The target is a YdhG-like domain-containing protein from Flavobacterium sp.

Target sequence: MGHSLYLFQKKKPFCYLAPNHKKGFLDVGFAKGFELKRNQEVLVDENRNTVKTLRYFSIEGIDNEVLIDVISEAKLLYS

Starting antibody Fv, numbered sequentially along each chain: VH: EVQLVESGGGLVQPGGSLRLSCAASGFTSFFYITHWVRQAPGKGLEWVAYILPSLLLKDYADSVKGRFTISADTSKNTAYLQMNSLRAEDTAVYYCARYPIDFIGGRVVEEHYWGQGTLVTVSS VL: DIQMTQSPSSLSASVGDRVTITCRASQDIYDNLAWYQQKPGKAPKLLIYSADSLESGVPSRFSGSGSGTDFTLTISSLQPEDFATYYCQQGLQVPLTFGQGTKVEIK

In silico complex, binder last:
């Protein structure tokens, strides 16, 4: 499965949006997901070593405070 | 029906400023990326900037970085491109393109919308 | 940055012809490739996304293929409304980049 869209911080890819059209979820993936110190309980690893994702099945299931906190911490892992 | 309408183009002298708007009507989505893409007369397409408001992300092409600022007012479903220190090479039709991601009927749907463009002419 | 090299820059064809346009990326972009059609005075229109996925409302005579660095847009039987300029675009990373365009003209 290819990646749908990489998002950059200071010209370094730090996260990506990976829609799964058939299964009906959107992953917001973080290349250094295992390095995040907060919100690990809501991150999905799917047997990967570095990448973790936030997986959303609906708009109503999105916790904006958590999403922004994860994004903010992930940005700090890159300079 | 989803529509994107650019506005704010016009004739301006080098060193001047313009603010472009990209207003969307119809569907609204939590996840959407707005791009500005420009096309100089007789030339190809050049990406200028993007903004993804829900993730607080934006970035610019090197050719405009430091001079242009992209922003969004999600309550008005509108994105903006503030263009300062304009140069002759900024002369182009400026298109906005919006790529919402939405959840409909148990599926994730991606749509691609383009406005009709607004002309910016930078000339003495 | 990822450079997109499109060929040919122009071609002449007749209604009913099979038309093939190629696009080469300077590095692996997997399937993150879109094809656009643009007519004079109009905004670009998306035809193909993810290299081979047909956009809703686009006629089935359009098809895309390829992955990695080499991509192809095919029009199986050219119609009068298909005379336009075609662009490829990589969507893998910023800056998003376009090919230089292919102008398809009536012969």
């Amino acid at each position: 499965m290819g990646h749908s869209l990489y998002l950059f911080q200071k010209k370094k890819p730090f996260c990506y949006l990976a829609p799964n059209h058939k299964k009906g979820f959107l992953d917001v993936g973080f290349a250094k997901g295992f390095e995040l110190k907060r919100n690990q309980e809501v991150l999905v690893d799917e047997n990967r070593n570095t990448v973790k994702t936030l997986r959303y099945f609906s708009i109503e299931g999105i916790d904006n405070e958590v999403l922004i906190d994860v994004i903010s911490e992930a940005k700090l892992l890159y300079s | 029906e989803v529509q994107l309408v650019e506005s704010g183009g016009g004739l301006v002298q080098p060193g001047g400023s313009l603010r472009l708007s990209c207003a969307a009507s119809g569907f609204t989505s939590f996840f959407y990326i707005t791009h500005w893409v420009r096309q100089a007369p007789g030339k190809g397409l050049e990406w200028v900037a993007y903004i993804l408001p829900s993730l607080l992300l934006k970035d610019y092409a090197d050719s405009v970085k430091g001079r242009f600022t992209i922003s969004a007012d999600t309550s008005k479903n509108t994105a903006y491109l503030q263009m300062n220190s304009l140069r002759a090479e900024d002369t182009a039709v400026y298109y906005c393109a919006r790529y919402p991601i939405d959840f409909i009927g148990g599926r994730v749907v991606e749509e691609h919308y383009w406005g009709q463009g607004t002309l910016v002419t930078v000339s003495s | 940055d990822i450079q997109m090299t499109q060929s040919p820059s122009s071609l002449s064809a007749s209604v009913g012809d099979r038309v093939t346009i190629t696009c080469r990326a300077s590095q692996d972009i997997y399937d993150n490739l879109a094809w656009y059609q643009q007519k004079p005075g109009k905004a670009p229109k998306l035809l193909i996304y993810s290299a081979d996925s047909l956009e809703s409302g686009v006629p089935s005579r359009f098809s895309g293929s390829g992955s990695g660095t080499d991509f192809t847009l095919t029009i199986s039987s050219l119609q009068p409304e298909d005379f336009a300029t075609y662009y490829c675009q990589q969507g893998l990373q910023v800056p998003l980049t376009f090919g230089q365009g292919t102008k398809v003209e009536i012969k």

All structures and binding outcomes described here are computed, not measured.

## Round 1

Computationally, the binder carrying heavy-chain D59F + E110Y binds far less favorably than the starting design. Originally, D59 grazes target F8 and E110 rests against target H21. The variant has no reliable pose, so contacts cannot explain the loss.

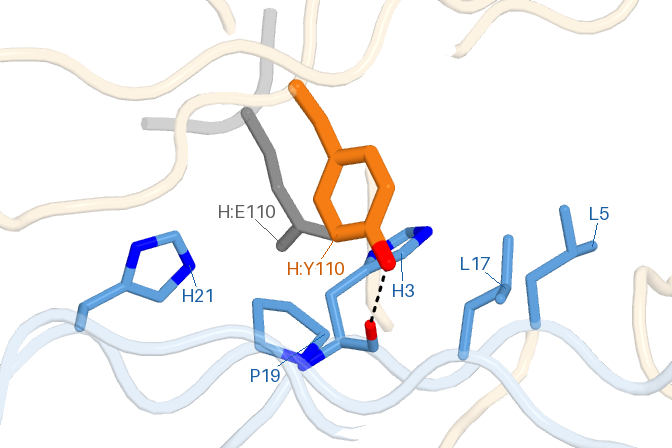
Heavy-chain E110Y near target P19 and H21, with the old side chain gray, the new one orange and target residues blue. These views use one predicted model apiece and draw its polar contacts as dashes; only those that persist from model to model count as bonds in the text.

## Round 2

Light-chain G91D + Q93F improves predicted binding and gives the new working design. Q93 meets only target F8, whereas F93 packs against both Y6 and F8, plausibly a better match for these aromatic rings. Position 91 remains marginal, near target S4 and L5. Neither mutation is tested alone.

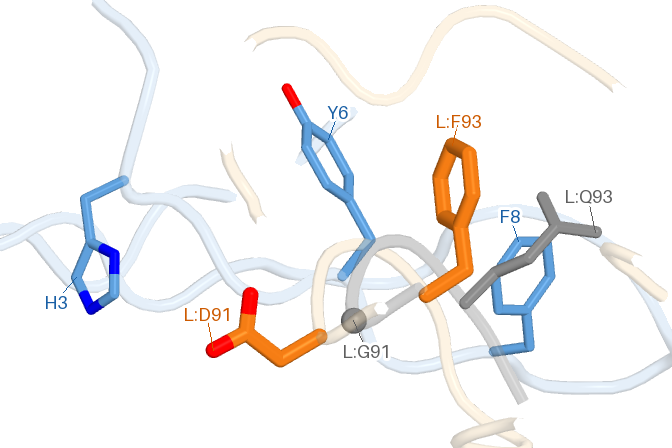
Light-chain G91D and Q93F with target H3, Y6 and F8.

## Round 3

Heavy-chain S54W + light-chain D91Y yields a looser predicted binder. Despite their size, both rings only skim the target, W54 at I68 and Y91 at S4 and L5. Heavy-chain F30 meanwhile loses target L67, so the added bulk may disturb existing packing.

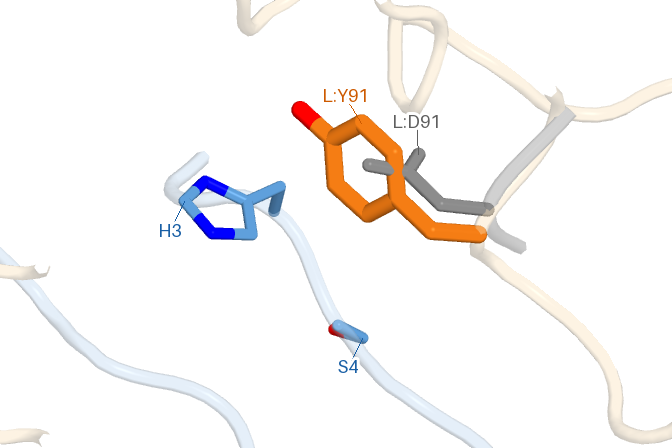
Light-chain D91Y with target H3 and S4.

## Round 4

After heavy-chain Y32S + H112R, predicted binding improves, and this variant becomes the working design. Position 32 has no stable contact before or after, and R112 gains only a slight touch on target Y6.

The benefit may be indirect. Heavy-chain I33 gains target Y6, and heavy-chain Y50 and L52 gain target F8, while the backbone hydrogen bond of light-chain L92 moves from target Y6 to L7.

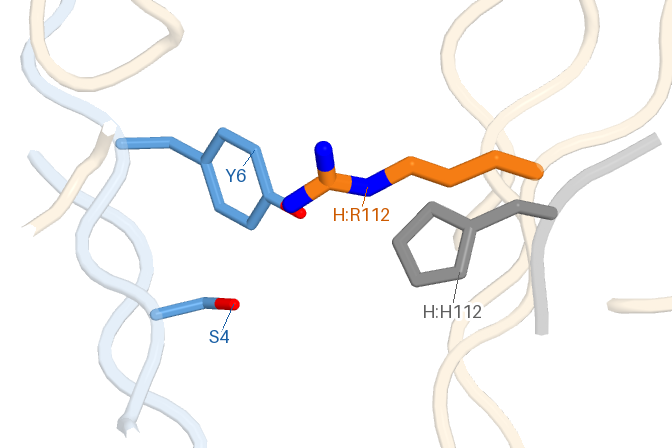
Heavy-chain H112R with target S4 and Y6.

## Round 5

With heavy-chain L55I + Y99G, computed binding is much less favorable than in the working design. L55 in CDR-H2 reaches target L17, V28, L67 and I71. Isoleucine, which branches closer to the backbone, keeps only the last two. Glycine also removes the packing of Y99 on target Y6, so either loss could matter.

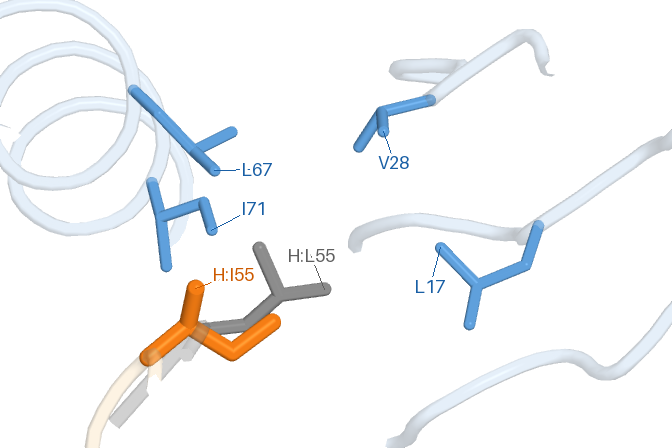
Heavy-chain L55I with target L17, V28, L67 and I71.

## Round 6

The heavy-chain F31L + light-chain N32Y variant is strongly impaired in predicted binding. F31 in CDR-H1 spans target L26, V28, Y56 and I62, while the smaller leucine retains only L26. Light-chain Y32 trades a hydrogen bond to the target L5 backbone for one to S4, plus packing on H3 and S4, apparently without compensating.

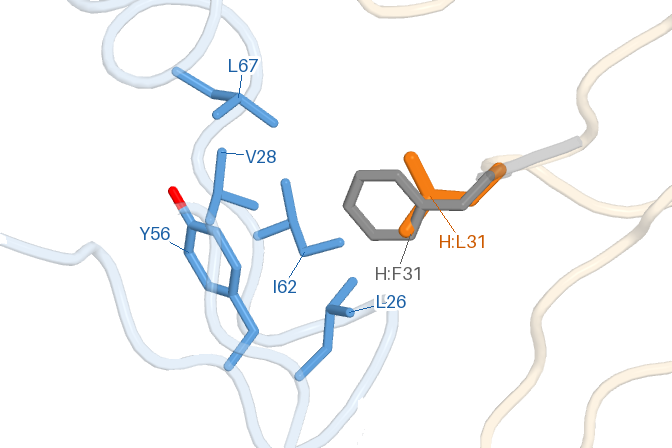
Heavy-chain F31L with target L26, V28, Y56, I62 and L67.

## Round 7

Heavy-chain F31V + light-chain S50G is expected to yield a looser binder. Valine only brushes target L17 and L26, and glycine gives up the contact of S50 with target G2. As in round 6, a smaller aliphatic residue seems unable to cover the surface that F31 does.

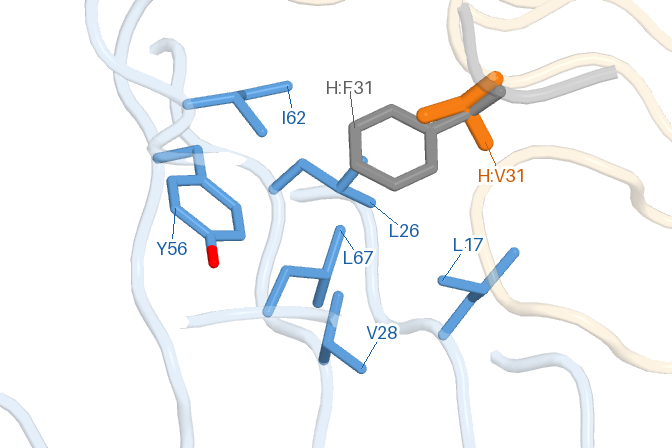
Heavy-chain F31V with target L17, L26, V28, Y56, I62 and L67.

## Round 8

After heavy-chain L55R + light-chain F93P, predicted binding deteriorates sharply, and no dependable pose emerges. Arginine would bring charge into the hydrophobic site of L55. Proline would constrain CDR-L3 and remove a ring that now lies against target L7 and Q9. Both explanations remain conjecture.

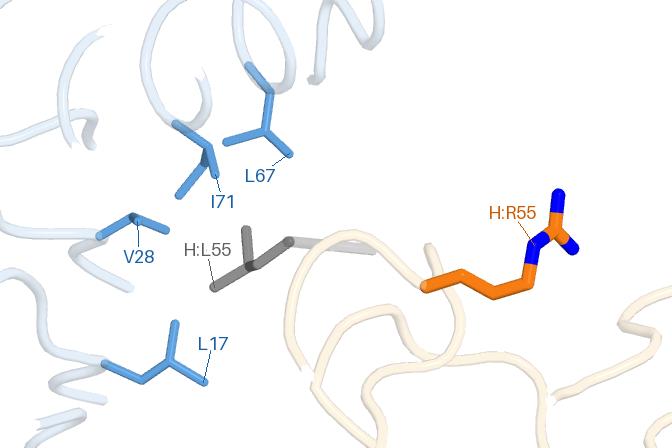
Heavy-chain L55R, laid onto the earlier design's pose, with target L17, V28, L67 and I71.

## Round 9

Computationally, light-chain N32V + S53K compares unfavorably with the working design. Valine cannot reproduce the side-chain hydrogen bond from N32 to the target L5 backbone, and K53 loses the faint contact of S53 with target M1 and G2. The lost hydrogen bond is a plausible cause, although heavy-chain L55 also loses target L17 and V28.

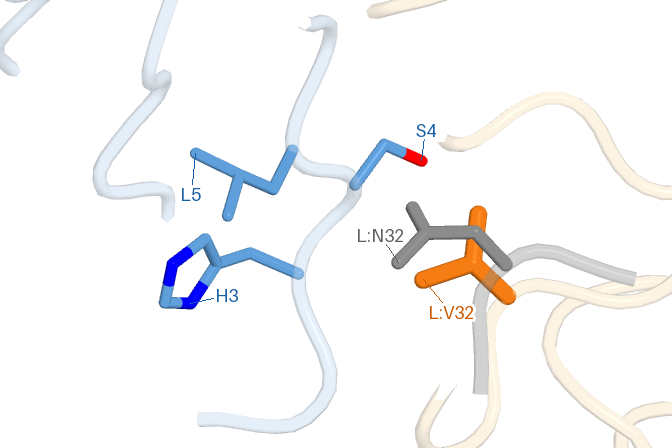
Light-chain N32V with target H3, S4 and L5.

## Round 10

Heavy-chain E110S + light-chain D91N greatly impairs predicted binding. E110 in CDR-H3 hydrogen-bonds to target S4, Y6 and H21 and packs against P19. Serine, probably too short to bridge them, only grazes M1, G2 and H21. Light-chain position 91 loses its charge but is peripheral in both forms.

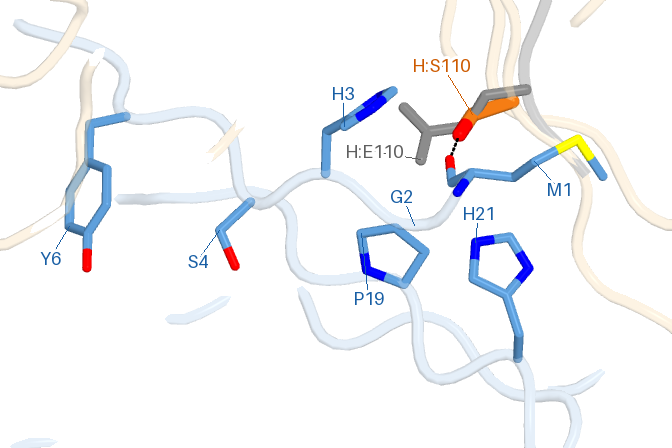
Heavy-chain E110S with target S4, Y6, P19 and H21.

## Round 11

Heavy-chain F30Y + light-chain F93D yields a looser binder in the model. Y30 keeps target I59 and I62 and hydrogen-bonds to N64, but loses L67. Light-chain D93 keeps target L7 but loses Q9. The new hydrogen bond does not appear to offset the reduced packing.

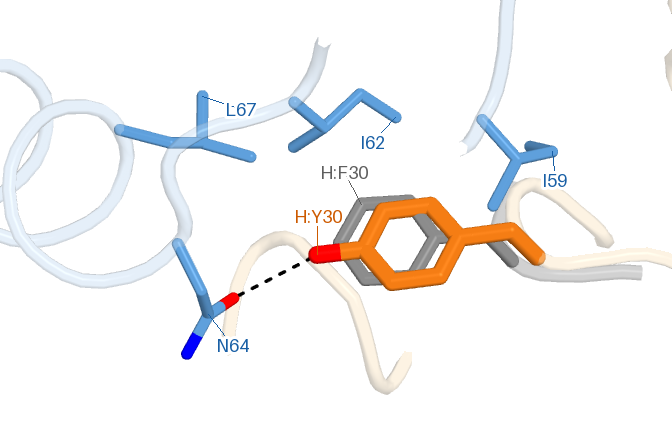
Heavy-chain F30Y with target I59, I62, N64 and L67.

## Round 12

Predicted binding after heavy-chain Y99K + G106L deteriorates greatly. Lysine, like glycine in round 5, loses target Y6, suggesting that the Y99 ring helps seat this residue. G106 lightly touches target K22, K23 and G24. Leucine skims only G24 and may restrict the loop's flexibility.

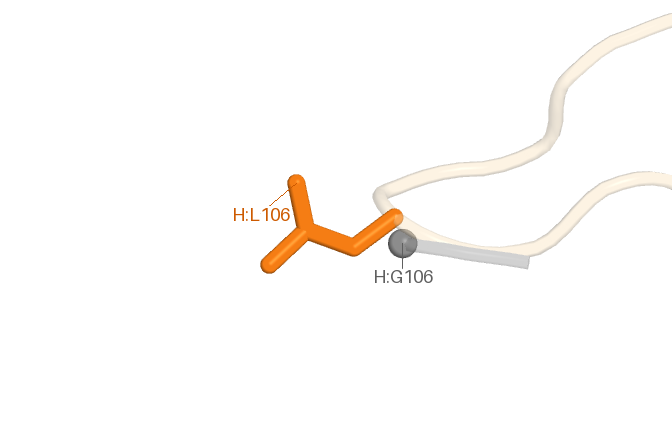
Heavy-chain G106L, with no target residue close enough to be drawn.

## Round 13

The binder carrying heavy-chain L55P + light-chain N32V is computed to bind far less favorably. Proline contacts target L67, I68 and I71 on the helix but misses the strand residues L17 and V28. Light-chain V32 touches target H3 and again lacks the bond to L5. The loss exceeds that with N32V in round 9, hinting that proline adds a cost.

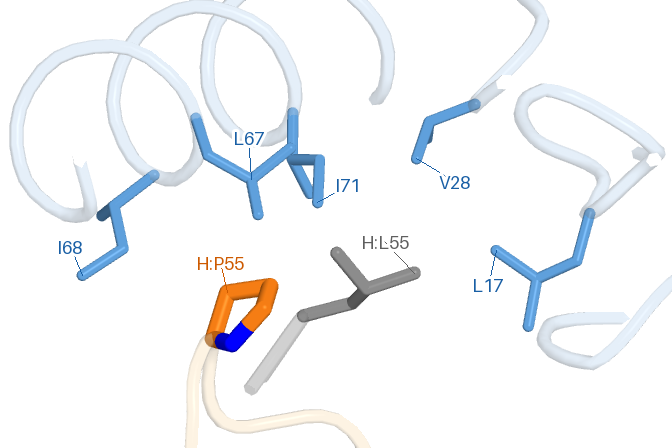
Heavy-chain L55P with target L17, V28, L67, I68 and I71.

## Round 14

The heavy-chain F30I + light-chain S50A variant is impaired in predicted binding. Of the three target residues against F30 (I59, I62 and L67), isoleucine keeps only I62, and alanine loses target G2. Together with round 11, this suggests that phenylalanine best fits this nonpolar patch.

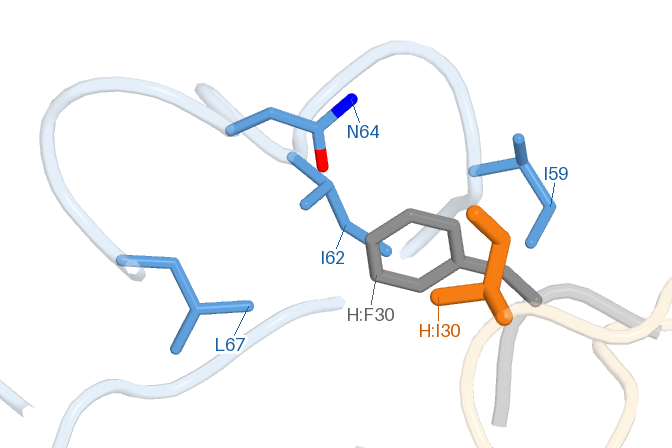
Heavy-chain F30I with target I59, I62, N64 and L67.

## Round 15

Heavy-chain L55K + light-chain S50R is predicted to yield a much looser binder. The pose shifts, K55 retains none of leucine's contacts, and light-chain R50 meets target H3 instead of G2. The cost of burying a charge at heavy-chain 55 could explain both this result and round 8.

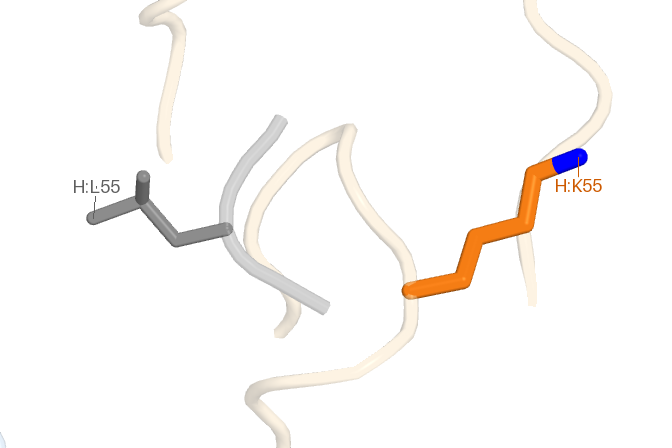
Heavy-chain L55K, with the old binder laid onto the new pose and no target residue close enough to be drawn.

## Round 16

After heavy-chain S54F + light-chain L92V, modelled binding deteriorates sharply. Where S54 only skims target L67 and I68, F54 packs against L17 and L67, but heavy-chain F30 and F31 lose contacts, possibly through crowding. Light-chain V92 gives up target L5 and L7, and its packing and backbone hydrogen bond move to Y6.

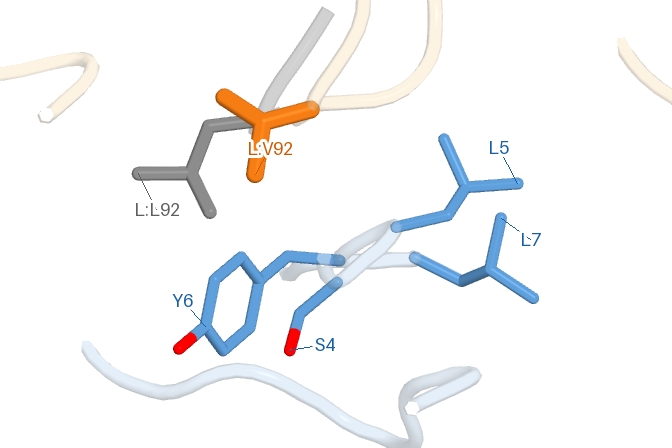
Light-chain L92V with target S4, L5, Y6 and L7.

## Final design

The best design is that of round 4, carrying light-chain G91D + Q93F and heavy-chain Y32S + H112R. It is predicted to bind far better than the start, with moderate confidence in the interface.

Final sequence: VH: EVQLVESGGGLVQPGGSLRLSCAASGFTSFFSITHWVRQAPGKGLEWVAYILPSLLLKDYADSVKGRFTISADTSKNTAYLQMNSLRAEDTAVYYCARYPIDFIGGRVVEERYWGQGTLVTVSS VL: DIQMTQSPSSLSASVGDRVTITCRASQDIYDNLAWYQQKPGKAPKLLIYSADSLESGVPSRFSGSGSGTDFTLTISSLQPEDFATYYCQQDLFVPLTFGQGTKVEIK

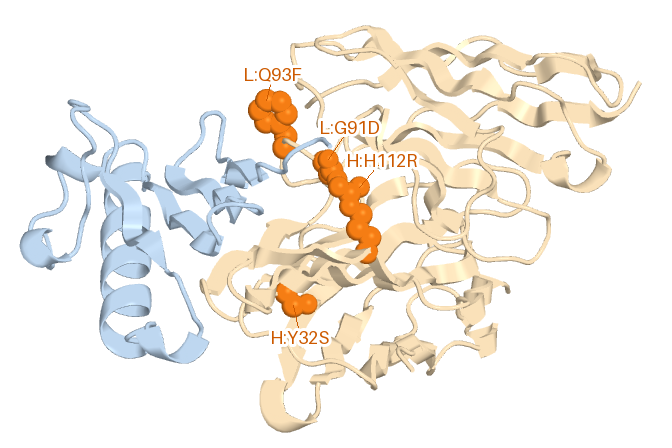
The final complex, with the target pale blue, the binder pale orange and side chains that differ from the start as orange spheres.

## What the target wants

Because every round pairs two mutations, single-position preferences are inferences. The predictions favor broad hydrophobic coverage: phenylalanine at heavy-chain 30 and 31 against target L26, V28, Y56, I59, I62 and L67, and leucine at heavy-chain 55 reaching target L17, V28, L67 and I71. Heavy-chain F103 and V108, never varied, extend this coverage across target P19, F25 and Y56 to I59.

Along target L5 to Q9, they favor aromatic residues at heavy-chain 99 and light-chain 93, with leucine at light-chain 92. Hydrogen bonds come from heavy-chain E110, bridging target S4, Y6 and H21, and from light-chain N32 to the target L5 backbone.

The predictions disfavor charge, proline or isoleucine at heavy-chain 55, smaller side chains at heavy-chain 30 and 31, large rings at heavy-chain 54, and replacing either of those two polar residues.